Biochemist: The site on the Streptomyces nucleoid-associated protein YbaB is largely helical, with greasy side chains lying beside charged ones. How does a small binder cover the first kind while accommodating the second?

The target sequence is: MSSSLKEQQQQAIEEFKKMRQALIDARNQVRTLSATARSRDGAVEVTVGTDGSPSGLRFPNNKFKEMTGQALAASVLEAMAASRAQVASRATAIIEAAGGVGPGTASGGALDRVNLDKLLDGGSLEEVLAPRRAGGEGRV

The starting minibinder, of 66 residues, is: SSKKEIEKMIKILEKLEKAMREQLKEAAKQGNEEEAKEIEENLELMDEIMELLEEILEFEEEEEEN

This is the structural model for those sequences.
């Protein structure tokens, strides 16, 4: 029993190491992430990074020449909001793929091998690290 | 949904960390320095994972301000 428990603990630790590395890699990908979006009228294109700061603003066509200053400012703000939303969506997707912890993931993440029900119910370390069972391996 | 799953994961890691601190106490009591060092390394691993998950949680909260 003690030897088998240590093997289960070591297996869980190795999965956590994989999770840590996947999260670090995802964080690095997110930190270099940027997204570009256009206003609905097509007049303005804004690029932002993950900090939400604009790194680029372009007029992809000549529509801006026929706009008032107020209309152009609104288009800039719209494009900025859209690019920020796109960065957020892409960052979330990267992180979800890395750890299996996102909204689109039902199971199969790094902690799938630990007994989460026992942990939430106040189970012992032995119960938490036991493999998912078909029968009664000391769960209470 | 993603935010709740992340919060649940952090709670799970906190409980695992608590259990591992009990193992650390036992290893130290028995003078097993190699096991104690290994447990301390695993606790650092849990801390790093929780920090990474908290970063994600903060990012998700900013996204929801819309």
């Amino acid at each position: 029993m003690s030897s088998s428990l240590k093997e289960q603990q070591q297996q869980a630790i190795e999965e956590f190491k994989k999770m840590r590395q996947a999260l670090i890699d995802a964080r690095n990908q997110v930190r270099t992430l940027s997204a570009t979006a256009r206003s609905r009228d097509g007049a303005v294109e804004v690029t932002v990074g993950t900090d939400g700061s604009p790194s680029g603003l372009r007029f992809p066509n000549n529509k801006f020449k026929e706009m008032t200053g107020q209309a152009l400012a609104a288009s800039v703000l719209e494009a900025m909001a859209a690019s920020r939303a796109q960065v957020a969506s892409r960052a979330t997707a990267i992180i979800e793929a890395a750890g299996g912890v996102g909204p689109g993931t039902a199971s199969g993440g790094a902690l799938d091998r630990v007994n989460l029900d026992k942990l939430l119910d106040g189970g012992s370390l032995e119960e938490v690290l036991a493999p998912r069972r078909a029968g009664g391996e000391g769960r209470v | 949904s993603s935010k709740k799953e992340i919060e649940k994961m952090i709670k799970i890691l906190e409980k695992l960390e608590k259990a591992m601190r009990e193992q650390l106490k036992e290893a130290a009591k028995q003078g097993n320095e190699e096991e104690a060092k290994e447990i301390e390394e695993n606790l650092e691993l849990m801390d790093e994972i929780m920090e990474l998950l908290e970063e994600i949680l903060e990012f998700e909260e900013e996204e929801e301000e819309n």

Structural biologist: It lays two helices against that surface. Every structure and binding effect we discuss is computed, and none is measured. Each candidate is compared with the parent, meaning the best design so far.

Biochemist: Take L52P, in the binder's second helix, where Leu52 rests against the target's Leu23, Ile24 and Arg27. What does it do to the interaction?

Structural biologist: It is predicted to loosen it greatly, and no reliable bound arrangement emerges. Proline lacks the backbone NH that a helix needs, so it probably distorts the helix as well as removing leucine's contacts.

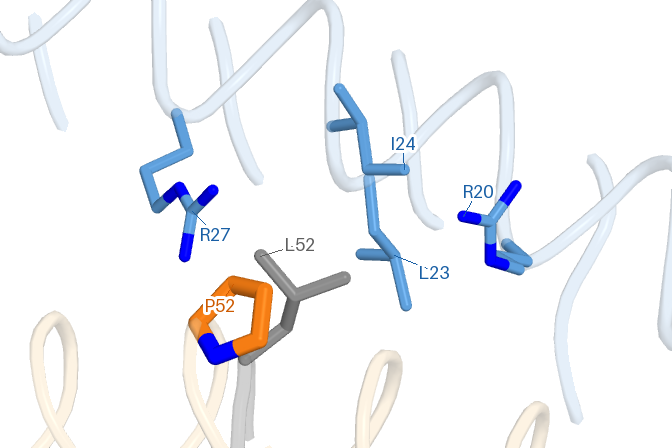
L52P beside target Arg20, Leu23, Ile24 and Arg27, with the old side chain gray, the new one orange and target residues blue. These views use one predicted model apiece and draw its polar contacts as dashes; some don't hold up in repeat predictions, and the text doesn't count them.

Biochemist: Ile49, on the same helix, touches target Phe16, Met19 and Arg20. Could I49R weaken the interaction?

Structural biologist: Yes, it likely weakens it severely. The binder cannot be placed with confidence. I infer that arginine brings a charge into a greasy patch, close to the already positive target Arg20.

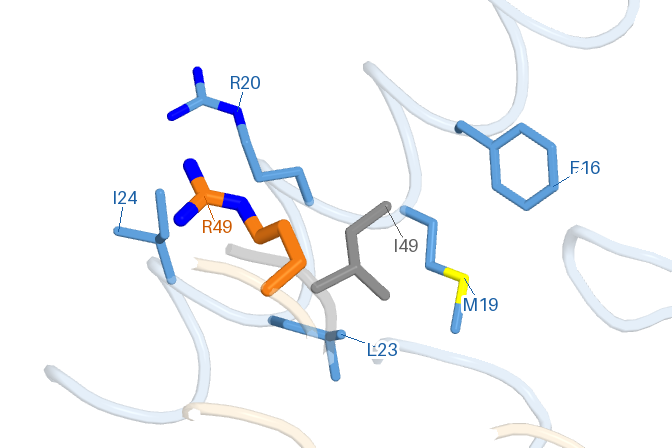
I49R laid onto the parent's pose, with target Phe16, Met19, Arg20, Leu23 and Ile24.

Biochemist: In the first helix, Glu5 only grazes target Val101, Gly102 and Thr105. Is E5Y likely to strengthen binding?

Structural biologist: No, it is probably neutral, so the parent stays. Tyrosine meets target Gly99, Val101 and Leu111 and hydrogen-bonds to the Gly99 backbone. But the binder shifts: its Ile12, for instance, trades target Leu116 for Phe16 and Val114. The gains and losses may cancel.

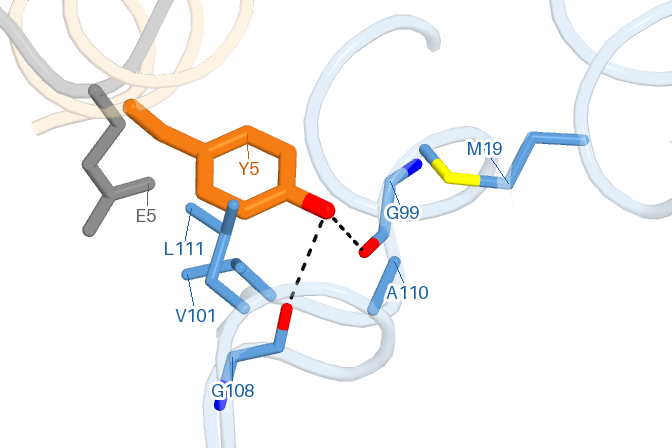
E5Y with the parent laid onto the new pose, near target Gly99, Val101 and Leu111.

Biochemist: Leu53, in the second helix, contacts target Met19 and Leu23. Does L53F hurt or help?

Structural biologist: Neither, by prediction, and leucine stays. Phenylalanine reaches the same partners, which suggests that the ring fits but adds little to what leucine already covers.

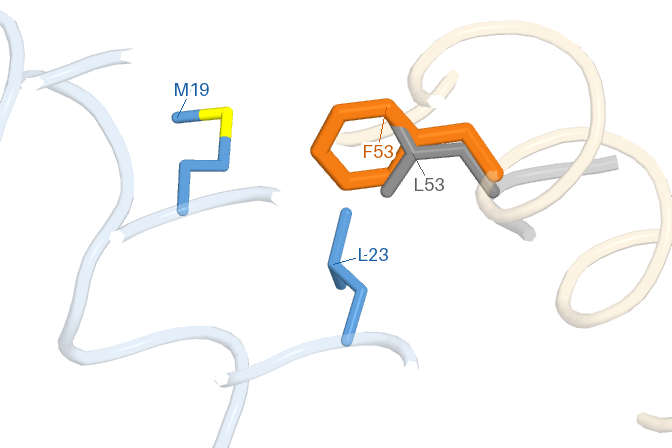
L53F beside target Met19 and Leu23.

Biochemist: Farther along that helix, Glu60 just brushes target Thr92. Were the binder to carry E60F, how would it fare?

Structural biologist: Likely better than the parent, so E60F is carried forward. Phe60 lies against target Ile95. A carboxylate with little to do gives way to a ring that can plausibly shield this nonpolar side chain from water.

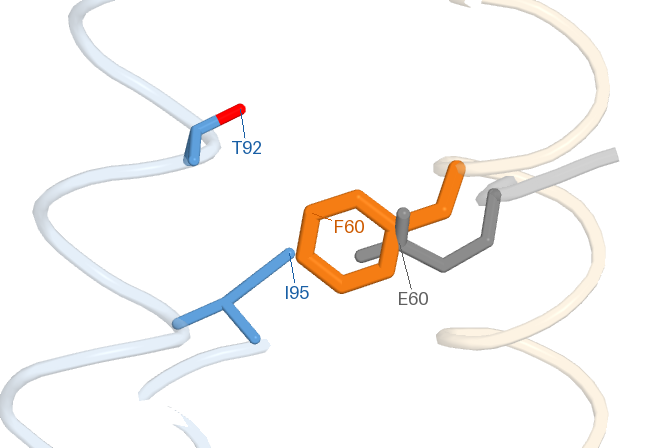
E60F beside target Thr92 and Ile95.

Biochemist: Return to binder Leu52 and its target neighbours Leu23, Ile24 and Arg27. Does L52Q tighten or loosen the modelled complex?

Structural biologist: It loosens it sharply, leaving no dependable predicted pose. Glutamine is comfortable in helices, so backbone disruption alone is unlikely to explain this position's sensitivity. Both replacements remove leucine's branched hydrocarbon, which seems to be what this patch needs.

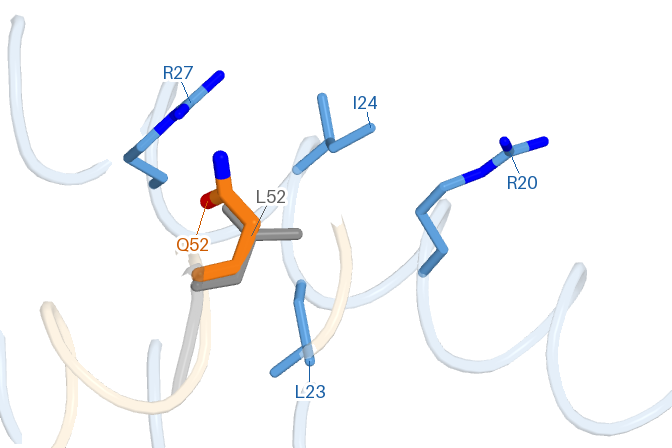
L52Q laid onto the parent's pose, with target Arg20, Leu23, Ile24 and Arg27.

Biochemist: Glu48, in the second helix, lies along target Arg20 and forms a salt bridge with it. What does E48A do?

Structural biologist: Nothing notable; the predicted interaction holds, and the parent is kept. Alanine loses the bridge and scarcely reaches the arginine. Perhaps that ion pair earns little more than it costs to draw both charges away from water.

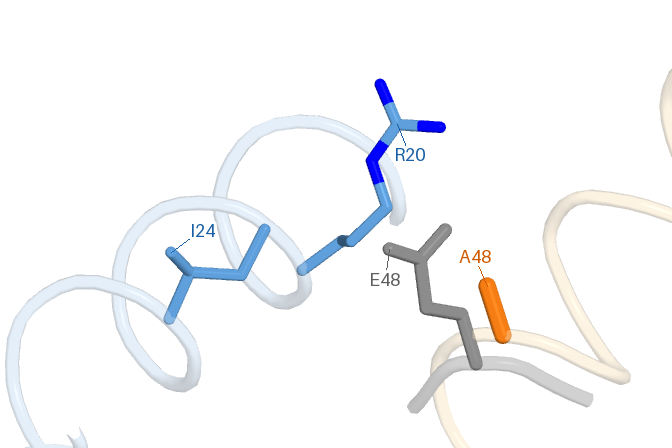
E48A beside target Arg20 and Ile24.

Biochemist: Lys15, in the first helix, leans on target Leu119 and Leu120. Could K15M weaken the interaction?

Structural biologist: Unlikely; it should stay similar, and lysine remains. Methionine meets target Ser124, Leu125 and Val128 in a shifted pose. Binder Met9 and Ile12 gain target Phe16 but lose Leu111 and Leu116 respectively, so this looks like an exchange of comparable contacts.

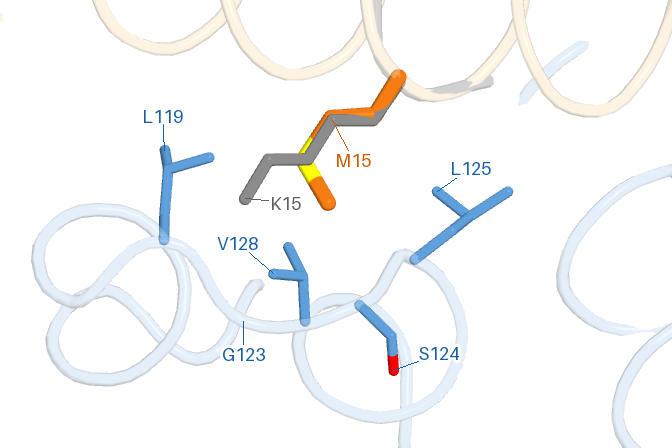
K15M with the parent laid onto the new pose, near target Leu119, Ser124, Leu125 and Val128.

Biochemist: Phe59, in the second helix, sits against target Ala91 and Ile95. Is F59Y likely to strengthen binding?

Structural biologist: Yes, likely, and it joins E60F in the parent. Tyrosine keeps the same partners, while binder Glu5 gains contact with target Val101 and binder Met9 with target Ser107. The binder may settle a little differently, but the local contacts do not explain why the hydroxyl helps.

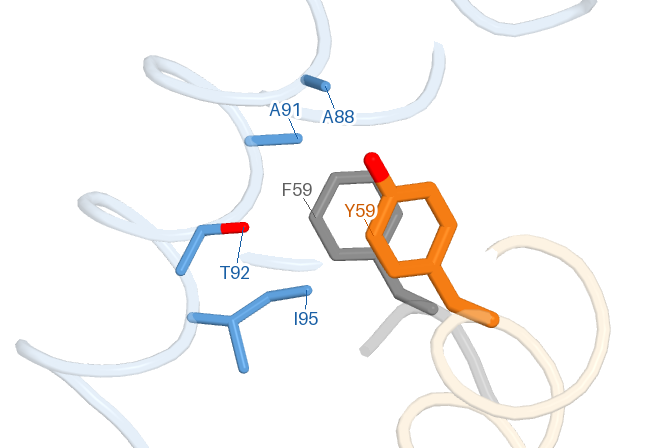
F59Y beside target Ala88, Ala91, Thr92 and Ile95.

Biochemist: In this parent, Leu52 still touches target Leu23, Ile24 and Arg27. Does L52Q hurt or help here?

Structural biologist: It is again predicted to hurt badly, with no trustworthy placement of the binder. Tyr59 apparently cannot make up for a polar amide in the middle of the binder's hydrophobic face.

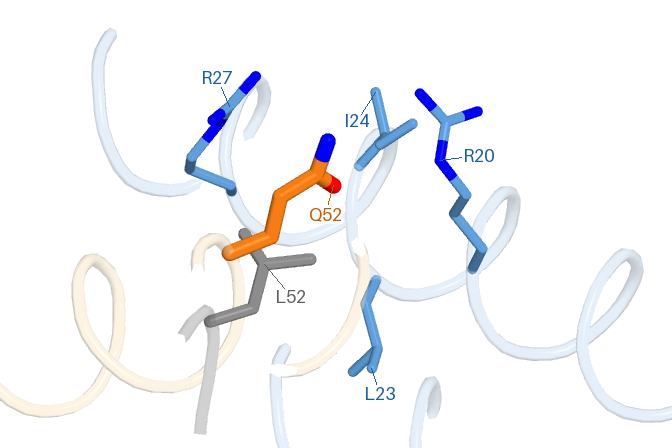
L52Q beside target Arg20, Leu23, Ile24 and Arg27.

Biochemist: Binder Glu48 still pairs with target Arg20. How would a candidate carrying E48D fare?

Structural biologist: Likely on par with the parent, which stays. The shorter aspartate keeps both the contact and the salt bridge. Taken with alanine, that suggests neither reach nor charge matters much here.

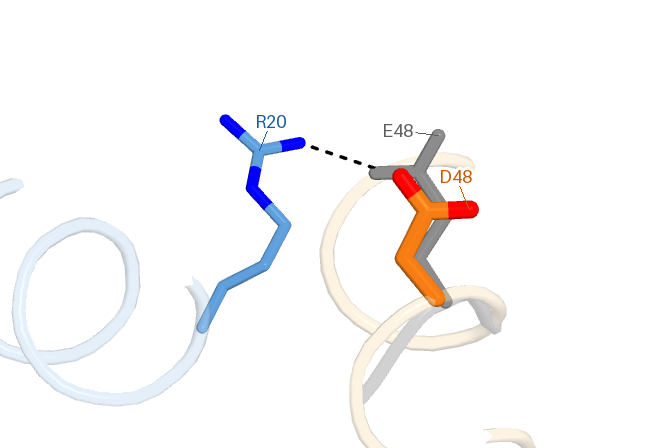
E48D beside target Arg20.

Biochemist: Glu55, on the same helix, forms a salt bridge with target Arg27. Does E55T tighten or loosen the complex?

Structural biologist: It loosens the modelled complex. Threonine makes no lasting target contact. Binder Tyr59 also trades target Ile95 for Val30, and the contacts with target Val101 and Ser107 that came with F59Y disappear. The lost bridge is a plausible cause, although threonine's branching near the backbone also suits a helix poorly.

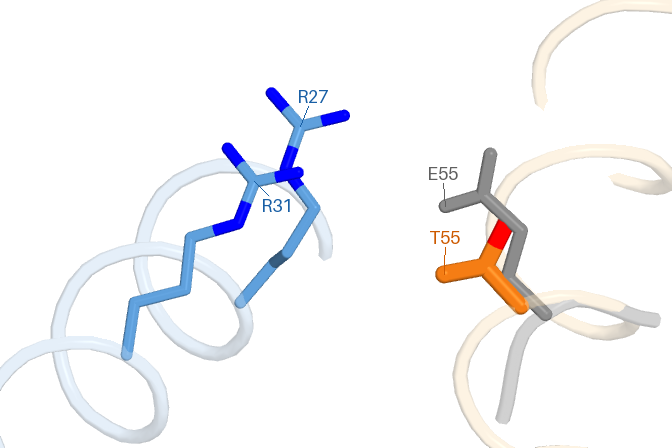
E55T beside target Arg27 and Arg31.

Biochemist: Binder Glu5 now touches Val101 in a target loop. What does E5I do to the interaction?

Structural biologist: It is expected to loosen it, so glutamate stays. Isoleucine finds no steady partner, and the binder shifts, its Ile12 losing target Leu116 and its Lys15 losing Leu120, despite gains elsewhere. Tyrosine also removed the charge and moved the binder, in an earlier parent, but it engaged the loop. Isoleucine may lack that compensation.

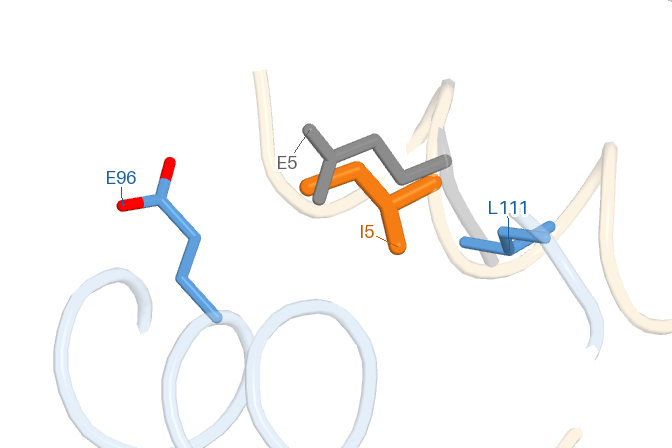
E5I with the parent laid onto the new pose, near target Glu96 and Leu111.

Biochemist: Met9, in the first helix, nestles among target Gly99, Val101, Ser107 and Leu111. Could M9L weaken the interaction?

Structural biologist: Unlikely; it should be much the same, and methionine is kept. Leucine retains target Val101 and Leu111 and picks up Met19 in place of Gly99 and Ser107. Either hydrophobic side chain seems to serve.

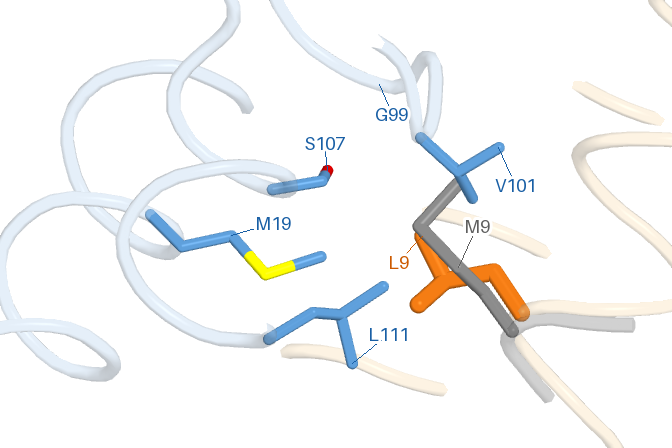
M9L among target Met19, Gly99, Val101, Ser107 and Leu111.

Biochemist: Ile56, in the second helix, contacts target Ile95. Is I56F likely to strengthen binding?

Structural biologist: Yes, likely, and this candidate becomes the parent. The ring keeps target Ile95 and also reaches Leu23, Ala26 and Arg27, probably filling space between target helices that isoleucine leaves open. Farther off, binder Glu5 gains contact with target Gly100 and a hydrogen bond to the Val101 backbone, though it also nears the like-charged Glu96.

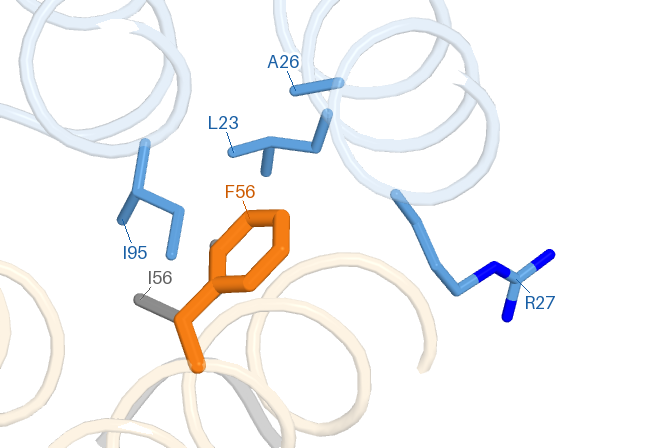
I56F among target Leu23, Ala26, Arg27 and Ile95.

Biochemist: Gln23, in the binder's first helix, touches target Leu125. Does Q23E hurt or help?

Structural biologist: Neither, in the prediction, so the mutation is left out. Glutamate keeps that contact, while binder Glu5 loses target Gly100. Glutamine and glutamate have nearly the same shape, which may matter more here than charge.

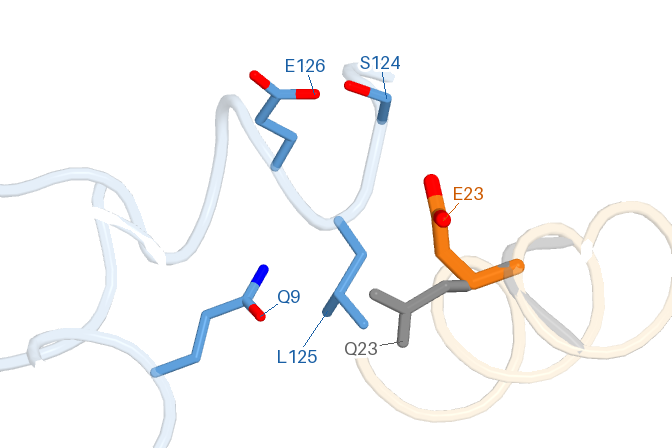
Q23E beside target Gln9, Ser124, Leu125 and Glu126.

Biochemist: Which design comes out best overall?

Structural biologist: The one carrying I56F/F59Y/E60F. It is predicted to bind far better than the starting design, and its interface is modelled with confidence.

Its sequence is: SSKKEIEKMIKILEKLEKAMREQLKEAAKQGNEEEAKEIEENLELMDEIMELLEEFLEYFEEEEEN

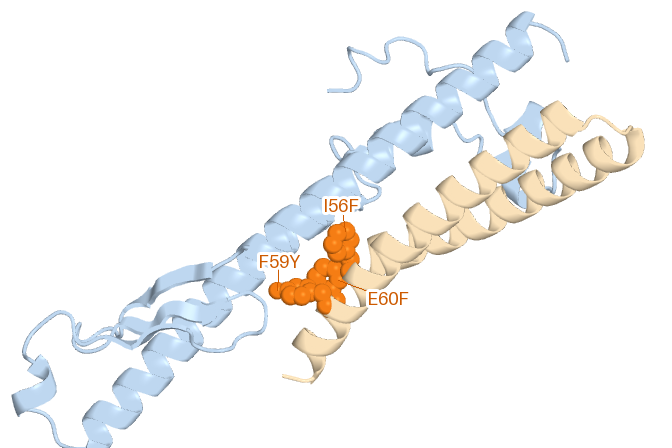
The whole final complex, with the target pale blue, the binder pale orange and the I56F/F59Y/E60F side chains as orange spheres.

Biochemist: So what does this target want from a binder?

Structural biologist: The predictions favor a continuous hydrophobic face on the second helix. Binder Ile49 and Leu52 anchor it against the target helix running from Phe16 to Arg27. Aromatic side chains extend it: Phe56 spans target Leu23 and Ile95, Tyr59 meets target Thr50, Ala91 and Ile95, and Phe60 covers target Thr92 and Ile95. A ring is no automatic gain, as binder position 53 shows.

Among the binder's acids, they favor keeping Glu55 opposite target Arg27, whereas the salt bridge from Glu48 appears dispensable. The first helix tolerates the mutations tried at positions 9, 15 and 23, and position 5 seems to need a side chain that reaches the target loop around Val101, as glutamate and tyrosine do. The things to avoid are arginine at 49, proline or glutamine at 52, threonine at 55 and isoleucine at 5.